# Fitting a nanobody to a bacterial sugar phosphatase

How does a binder grip a surface that mixes oily side chains, charges and exposed backbone? Covering nonpolar atoms is generally favorable, but each polar group taken out of water needs a new partner. This is the problem posed by our site, a patch of helices, strands and loops on bacterial D,D-heptose 1,7-bisphosphate phosphatase.

Target sequence: MLPEKRRELVLPTHSSEKKLCVAFFDADNTLRETHSKKRSPHGRHDVLIYRHATDKLRAMSEAGWLLAIVSNQAGISLGYISEAEVEDAMQETLSQFAACGAIFGYYDFAEKYDENRKPGTEMAWRLERKLHQVKRKIDWQQSIMVGDAAWKKGNDLRPDGAPGDDHSDSDRLFAENIALKHPGFAFFHPRDFFGRQIS

The binder is a nanobody of 119 residues, with loops CDR1, CDR2 and CDR3 mounted on a framework. Numbering is sequential along each chain.

Starting design: QVQLQESGGGLVQAGGSLRLSCAASERISSFLSVGWYRQAPGKEREFVAWIRSDGSTDYADSVKGRFTISRDNAKNTVYLQMNSLKPEDTAVYYCAAFSRTRLGIEFYWGQGTQVTVSS

Predicted starting complex, target first:
């Protein structure tokens, strides 16, 4: 069973009734790319999931992790893409992963520059509130964020000392902001978490 | 490479007890969680129990009150004590562990041990 709309929660099959491990993911250039070469997909047919990510995500699903997408989509408020196109692309992303056994039970996105936008943490707190409504808590010590906006070019160094090459740091700072409240919450870059994509 | 080895499976009568063991080739205190899953014939694998690095535990509803997960850091072993066994507990039981590394989360699975509960 998959979410049918943004912010709909579908619990993992046979999950614990106390605490869930949650893995938060960025969407674009973390889980998927586009046929059009744009940063975000324009509709369903533009979605190409990263096939090299599917084995680990399937293993996480089988282990009862809640897989969640939290995406910045300011192109909506800027007029570059419609909310419907973003919604359709999210649905297609979930469908393609589900065909490989990787089940995402939640997705959310920020349409504009407000507190929903990463590195702001409102999308995480919204999911937490929805889980509380169904008598579940997030296991923050085990939970993680994965995203390609980590070490900003011209500003950051990567953990191995190399210059940062990402367009933004919003995914890493999202995780760091969560970790201020919940020590132990971790961040990973998708090239490390999933391994490198063959290009 | 982390290796997990299950033992203690077998045939037991309904109402009986069995204790499963999972020995790890690495220190179990370094894992975020160690736990048990099971898979019955024709069914999907399902969560049974976890013990976290802080000692907290979780159980599937179907086993609460009957199964107890524990660990012995000195023996590098996690145990599943299964009491009041029912035929529906018949399955292959898998030990699983998750560790956090600098680069990500790594998942490890044992080969499984058969538990058969006769009525």
């Amino acid at each position: 069973m998959l979410p049918e709309k943004r912010r709909e929660l579908v619990l993992p099959t046979h999950s614990s009734e106390k605490k869930l491990c949650v893995a938060f993911f960025d969407a674009d250039n973390t889980l998927r790319e586009t046929h059009s070469k744009k940063r975000s997909p324009h509709g369903r047919h533009d979605v190409l999931i990263y096939r090299h990510a599917t084995d680990k995500l399937r293993a996480m699903s089988e282990a009862g992790w809640l897989l969640a997408i939290v995406s910045n989509q300011a192109g909506i408020s800027l007029g570059y893409i419609s909310e419907a196109e973003v919604e359709d692309a999210m649905q297609e992303t979930l469908s393609q992963f589900a065909a490989c056994g990787a089940i995402f039970g939640y997705y959310d996105f920020a349409e504009k520059y407000d507190e929903n936008r990463k590195p702001g943490t409102e999308m995480a707190w919204r999911l937490e509130r929805k889980l509380h409504q169904v008598k579940r808590k997030i296991d923050w010590q085990q939970s993680i964020m994965v995203g390609d906006a980590a070490w900003k070019k011209g500003n950051d160094l990567r953990p191995d000392g190399a210059p940062g090459d990402d367009h933004s740091d919003s995914d890493r700072l999202f995780a760091e902001n969560i970790a201020l409240k919940h020590p132990g919450f971790a961040f990973f870059h998708p090239r490390d978490f999933f391994g490198r994509q063959i290009s | 490479q982390v290796q997990l080895q299950e033992s203690g499976g077998g045939l037991v009568q309904a109402g009986g007890s069995l204790r499963l063991s999972c020995a790890a080739s690495e220190r179990i205190s370094s894992f975020l969680s160690v736990g048990w899953y099971r898979q019955a014939p024709g069914k999907e694998r399902e969560f049974v129990a976890w013990i976290r690095s802080d000692g907290s535990t979780d159980y599937a509803d179907s086993v609460k009150g009957r199964f107890t997960i524990s660990r012995d850091n000195a023996k590098n072993t996690v145990y599943l004590q299964m009491n009041s066994l029912k035929p529906e507990d018949t399955a292959v039981y898998y030990c699983a562990a998750f560790s956090r590394t600098r680069l990500g989360i790594e998942f490890y699975w044992g080969q499984g041990t058969q538990v058969t509960v006769s009525s």

Every structure and binding outcome here comes from computation, not experiment. Each candidate is made from, and compared with, the best design so far, called the current lead.

## 1. L32Y/F98M

Placed in the starting design, L32Y/F98M shifts predicted binding favorably. In CDR1, Tyr32 rests against target Gln142, as leucine did. At the base of CDR3, Phe98 only grazed target Trp65, whereas Met98 packs against it, perhaps because a flexible chain adapts better to the indole ring. The pose also moves, parting binder Glu46 from target His14 and binder Asp58 from target Ser16. Neither swap can yet take the credit, and both carry forward.

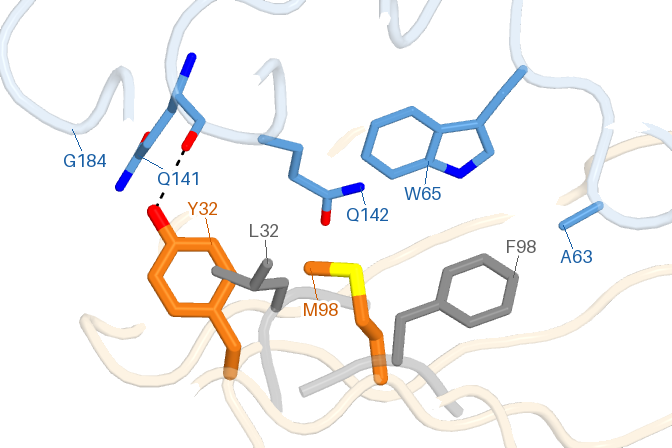
F98M and L32Y near target Trp65 and Gln142, with old side chains gray, new ones orange and target residues blue. Only one of the repeated predictions is pictured each time, with dashes for its possible hydrogen bonds; the text follows the consensus of the predictions, so the two can differ.

## 2. S56V/G104Q/F107G

With the current lead as baseline, S56V/G104Q/F107G sharply lowers predicted affinity. In the lead, binder Ser56 has no steady partner, Gly104 skims target Phe188 and Phe193, and binder Phe107 lies against target Met60. The candidate has no reliable pose. Crowding at 104 and lost nonpolar surface at 107 are plausible causes, but cannot be separated here. The lead stands.

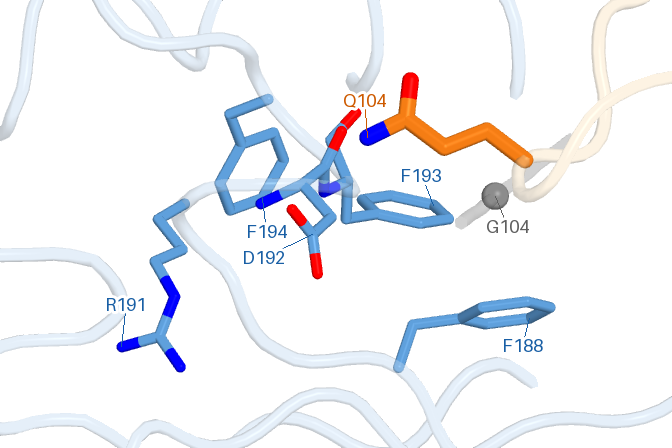
G104Q laid onto the earlier design's pose, near target Phe188, Asp192 and Phe193.

## 3. G104Y

Following G104Y, modelled binding is greatly reduced. This single CDR3 swap is enough to leave the complex without a dependable pose. Glycine may suit the spot beside target Phe188 and Phe193 because it takes little room, or because it permits backbone angles that other residues resist. Gly104 stays.

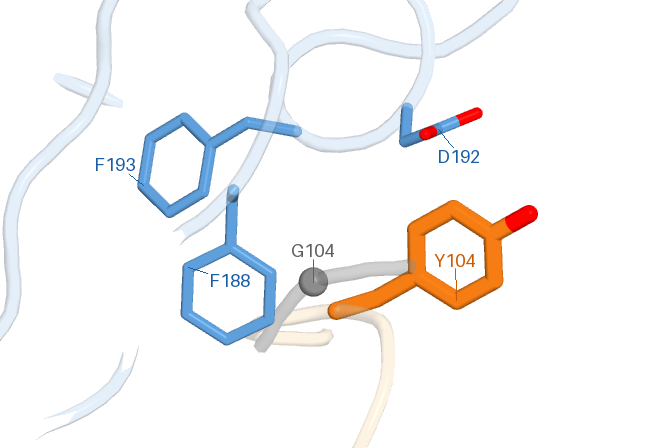
G104Y beside target Phe188, Asp192 and Phe193.

## 4. D58G

Judged against the current lead, D58G confers improved predicted binding. In CDR2, Asp58 hardly reached target Lys19, and Gly58 only brushes target His14. The gains appear elsewhere: binder Tyr32 and Trp50 hydrogen-bond to the backbone of target Gln142 and Glu62, respectively, and binder Arg52 forms a salt bridge with target Glu17. Removing a poorly paired carboxylate may let the surrounding residues settle. Gly58 carries forward.

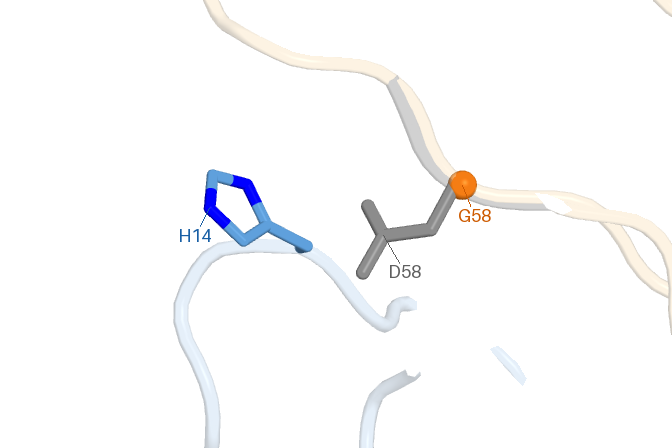
D58G near target His14, with the old binder laid onto the new pose.

## 5. G104H

With G104H, predicted binding goes down steeply. Glycine's light touch on target Phe188 and Phe193 gives way to a complex that cannot be placed with confidence. Histidine is smaller than tyrosine yet fares similarly, suggesting that nearby aromatic residues do not guarantee room for another ring. The lead is unchanged.

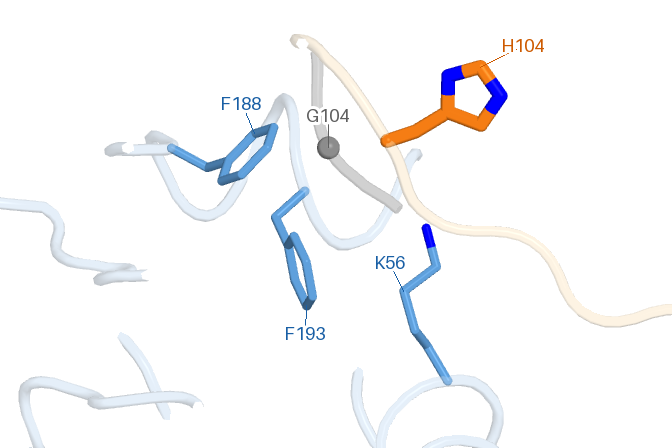
G104H with target Lys56, Phe188 and Phe193.

## 6. W50Y/Y59V

Introduced into the current lead, W50Y/Y59V leaves predicted binding about where it was. In CDR2, Trp50 lay against target Ser15, Glu17, Ala63 and Gly64 and bonded to the Glu62 backbone. Tyr50 keeps the packing on target Ala63 and Gly64 and hydrogen-bonds to Glu17 instead. Binder Val59 loses the backbone hydrogen bond that Tyr59 made to target His14. These changes may offset one another or simply matter little. Neither swap is kept.

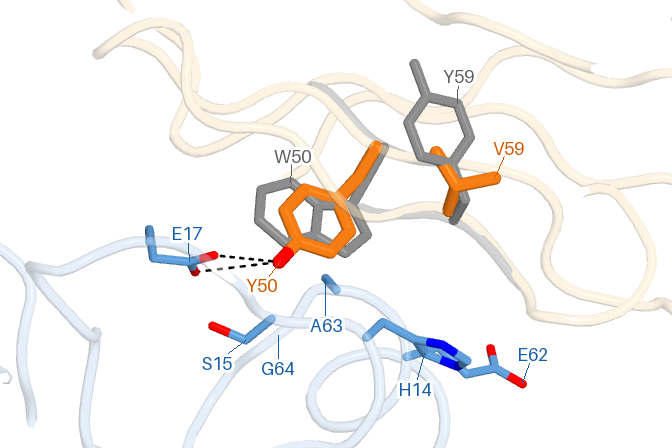
W50Y and Y59V with target His14, Glu17, Glu62, Ala63 and Gly64.

## 7. Y59M/L103Y

Relative to the current lead, Y59M/L103Y keeps computed affinity near baseline. Binder position 59 again loses its backbone hydrogen bond to target His14. In CDR3, Tyr103 retains leucine's contact with target Asp192 and also reaches target Arg196. A wider reach brings no net benefit in this pairing, so the lead stays.

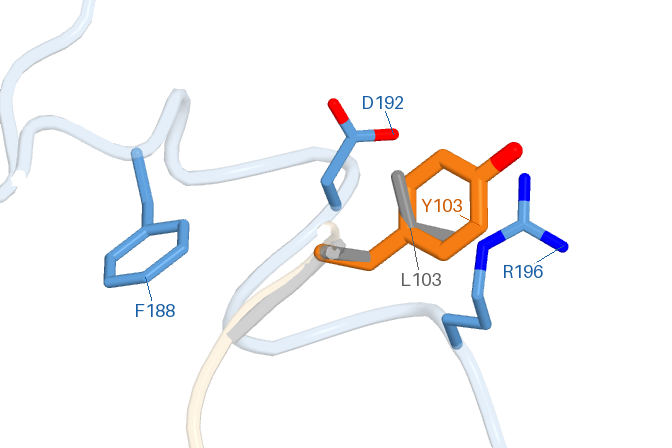
L103Y with target Phe188, Asp192 and Arg196.

## 8. Y32L

Following Y32L, predicted binding is enhanced. Binder Tyr32 packed against target Trp65 and Gln142 and bonded to the Gln142 backbone, while leucine keeps only the Gln142 packing. The contacts therefore do not explain the gain. Since this restores the starting residue, F98M probably drove the improvement in candidate 1, although the background has since changed. Leu32 carries forward.

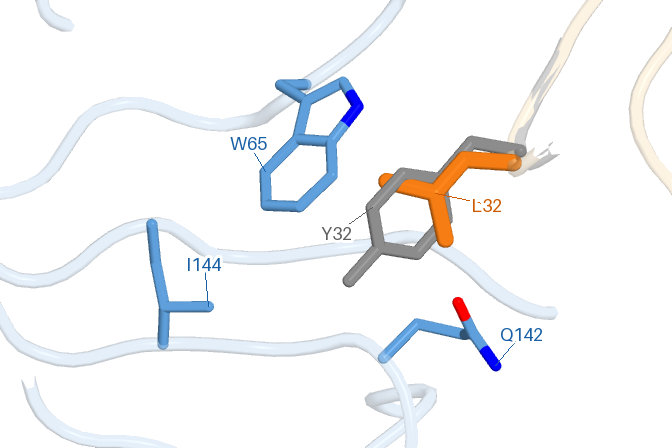
Y32L with target Trp65, Gln142 and Ile144.

## 9. R100K/F107W

Judged against the current lead, R100K/F107W gives greatly diminished predicted binding. Binder Arg100 hydrogen-bonds to the backbone of target Gln141, Gln142 and Gly184. Lysine, lacking arginine's broad fan of donors, misses Gln142. Binder Phe107 covered target Ala59 and Met60, but the bulkier Trp107 keeps only Ala59.

Binder Leu103 also leaves target Asp192, and binder Glu106 loses its salt bridge to target Lys56. Two conservative swaps together thus seem to unsettle much of CDR3. Neither is kept.

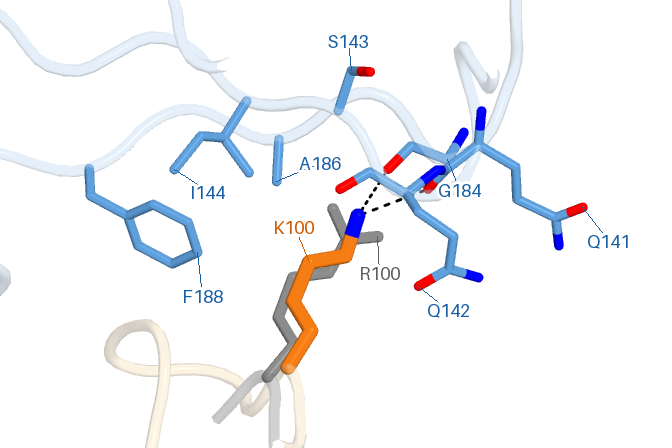
R100K with target Gln141, Gln142, Gly184 and Phe188.

## 10. W50R/S56R/F107Y

With W50R/S56R/F107Y, modelled binding falls a long way. In the lead, binder Trp50 covers target Ala63 and Gly64, binder Ser56 meets target Glu17, and binder Phe107 covers target Ala59 and Met60. No trustworthy pose emerges for the candidate. Putting a charge and a hydroxyl over largely nonpolar spots could be costly, but no single swap can be blamed. The lead holds.

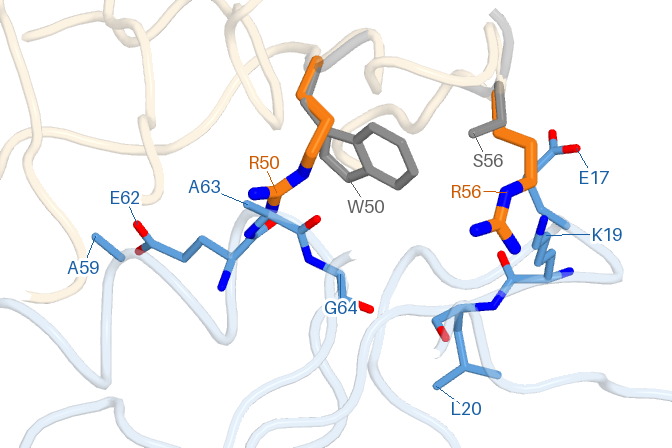
W50R and S56R laid onto the earlier design's pose, near target Glu17, Ala63 and Gly64.

## 11. L32H/W50T/G58N

Placed in the current lead, L32H/W50T/G58N shifts predicted binding unfavorably. Binder His32 trades packing on target Gln142 for packing and a hydrogen bond with target Trp65. The small Thr50 scarcely reaches target Ala63, which tryptophan covered. Binder Asn58, unlike glycine, hydrogen-bonds to target His14 and the Glu62 backbone.

Elsewhere, binder Tyr37 gains a bond to target Glu62, but the salt bridge from binder Glu44 to target Arg58 is among the losses. New hydrogen bonds may not repay the cost of shedding water and disturbing neighbors. The swaps are dropped.

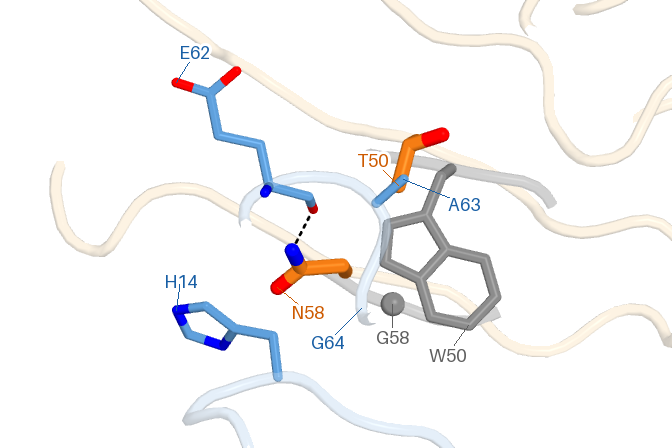
W50T and G58N with target His14, Glu62, Ala63 and Gly64.

## 12. R52Y/S56K/E106Q

With the current lead as baseline, R52Y/S56K/E106Q severely lowers expected affinity. The swaps remove the binder's charges from two salt bridges, Arg52 to target Asp139 and Glu106 to target Lys56, and replace the small serine beside target Glu17. Lost charge pairing is a reasonable guess at the cause, though the new pose is too uncertain to check it. The lead remains.

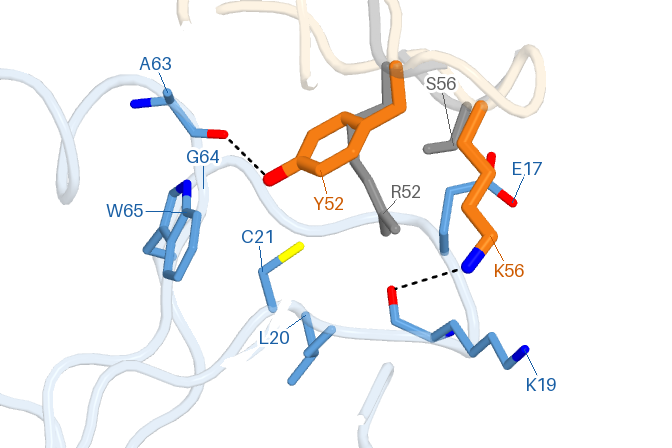
R52Y and S56K with target Glu17, Lys19 and Trp65.

## 13. S56N/T101Y

Following S56N/T101Y, predicted binding is reduced. Binder Ser56 sat against target Glu17, whereas Asn56 only skirts target Ser16, Glu17 and Lys19. Binder Tyr101 stays at the fringe of target Phe188, as threonine did, and just brushes target Asp192. The larger side chains appear to add bulk without fit, and neither is retained.

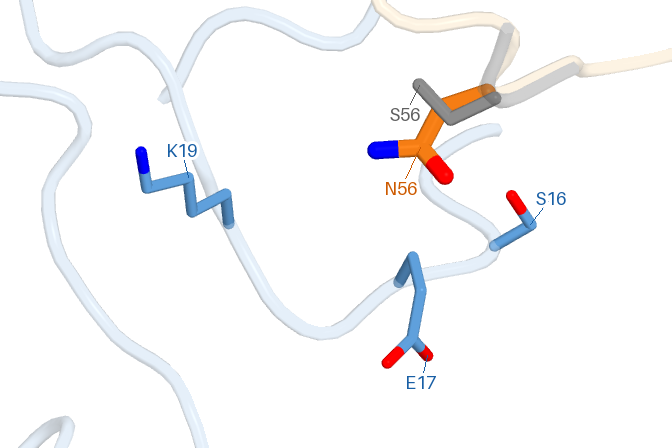
S56N with target Ser16, Glu17 and Lys19.

## 14. G104Q

Judged against the current lead, G104Q confers diminished predicted binding. Where glycine made only glancing contact, Gln104 hydrogen-bonds to target Lys56 and packs against target Phe193. However, binder Glu106 loses its salt bridge to that same lysine, and binder Arg100 loses its bond to the target's Gln142 backbone. Flexible glutamine seems easier to accommodate than a ring, but still displaces useful contacts. Gly104 stays.

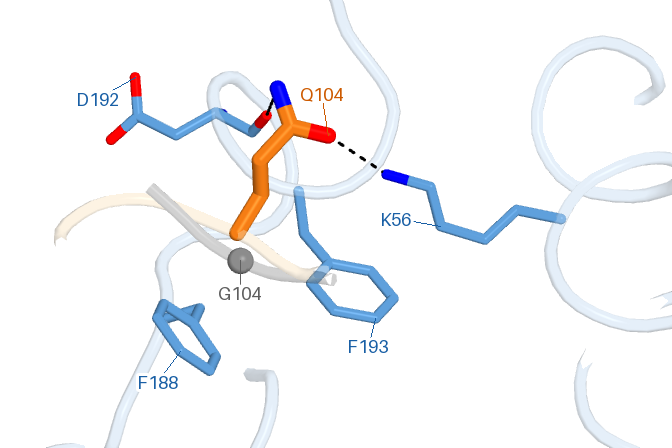
G104Q with target Lys56, Phe188 and Phe193.

## 15. F31L/W50T/L103R

With F31L/W50T/L103R, predicted binding goes up. Binder position 31 has no steady target contact before or after. Thr50 keeps tryptophan's packing on target Ala63 but not Gly64. Binder Arg103 exchanges leucine's packing on target Asp192 for loose proximity to target Phe188, Arg191, Asp192 and Phe193, without a salt bridge.

Meanwhile, binder Arg52 leaves target Lys19 and Asp139 and bonds to the backbone of target His14 and Ala63. A smaller residue at 50 may make room for this move, but W50T also appears in candidate 11, so context probably matters and no swap earns sole credit. All three carry forward.

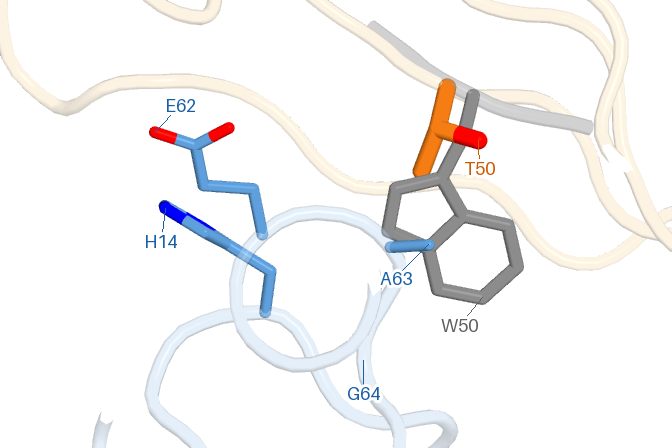
W50T with target His14, Glu62, Ala63 and Gly64.

## 16. T101S/R103I/G104D

Introduced into the current lead, T101S/R103I/G104D shifts predicted binding strongly for the worse. Binder positions 101 and 103 remain marginal contacts near target Phe188. Binder Asp104 forms a salt bridge with target Lys56, while binder Glu106 loses its own and binder Ile105 lifts off target Met60. This echoes G104Q and suggests competition for the lysine, though the other swaps may contribute. The lead is kept.

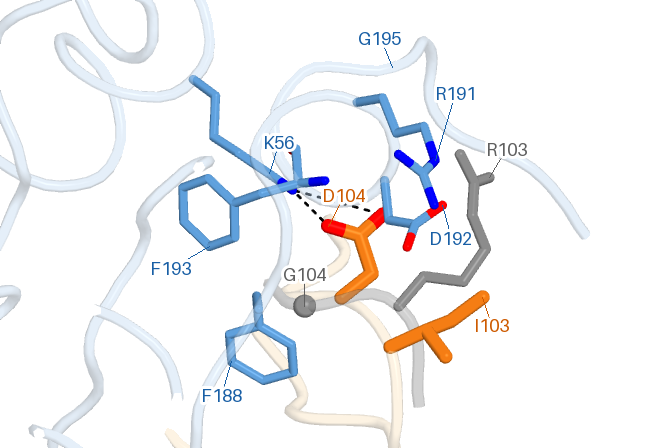
G104D and R103I with target Lys56, Phe188, Asp192 and Phe193.

## 17. S33T/S56T/G58R

Relative to the current lead, S33T/S56T/G58R greatly lowers computed affinity. All three original residues touch the target only lightly. Binder Thr33 has no steady partner, and Thr56 packs against target Glu17. Binder Arg58 forms a salt bridge with that glutamate and bonds to the backbone of target Thr13 and Glu62.

Elsewhere, binder Phe47 and Thr50 lose their packing on target Glu62 and Ala63, binder Arg52 loses its bond to target His14, and binder Arg45 pairs with target Glu62 but nears the like-charged target Arg58. The disruption apparently outweighs the new contacts, and the swaps are discarded.

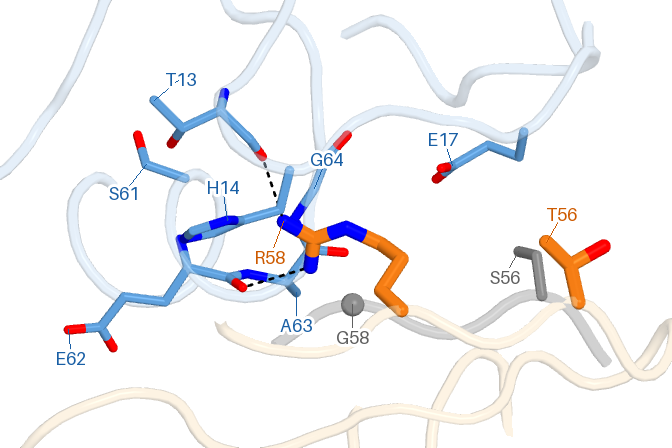
G58R and S56T with target Thr13, Glu17, Glu62 and Gly64.

## What this target wants

Candidate 15 is the best overall and is predicted to bind far better than the start, from which it differs by F31L/W50T/D58G/F98M/L103R.

Final design: QVQLQESGGGLVQAGGSLRLSCAASERISSLLSVGWYRQAPGKEREFVATIRSDGSTGYADSVKGRFTISRDNAKNTVYLQMNSLKPEDTAVYYCAAMSRTRRGIEFYWGQGTQVTVSS

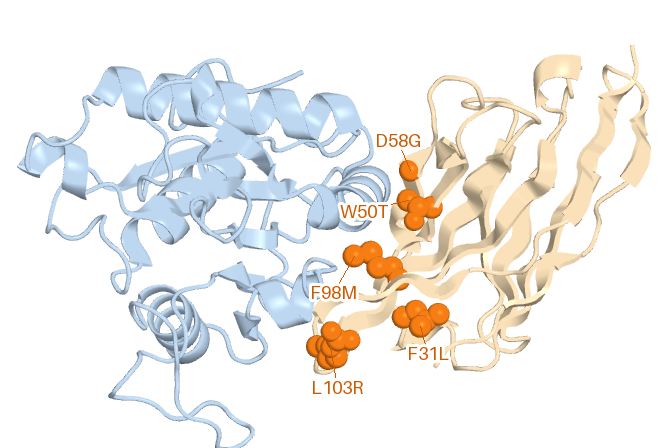
The final complex, with the target pale blue, the binder pale orange and side chains that differ from the start as orange spheres.

The predictions favor a nonpolar CDR3 core, with binder Met98, Ile105 and Phe107 together covering target Ala59, Met60, Trp65 and Phe193. Polar anchors flank it: binder Arg100 donates hydrogen bonds to the target backbone, while binder Glu106 and the Ile105 backbone hold target Lys56. The clearest preference is for glycine at binder position 104.

Outside CDR3, single swaps favor leucine over tyrosine at 32, against target Gln142, and glycine over aspartate at 58. The favored model also has binder Thr50 on target Ala63, Arg52 bonded to the target backbone, and framework Glu44 and Phe47 meeting target Arg58 and His14, though their individual worth is untested.

The predictions argue against adding a side chain at binder position 104 and, less directly, against bulk at 56 or 58 or changes to Arg100 and Phe107. They tend to disfavor new polar contacts that come at the expense of the surrounding interface.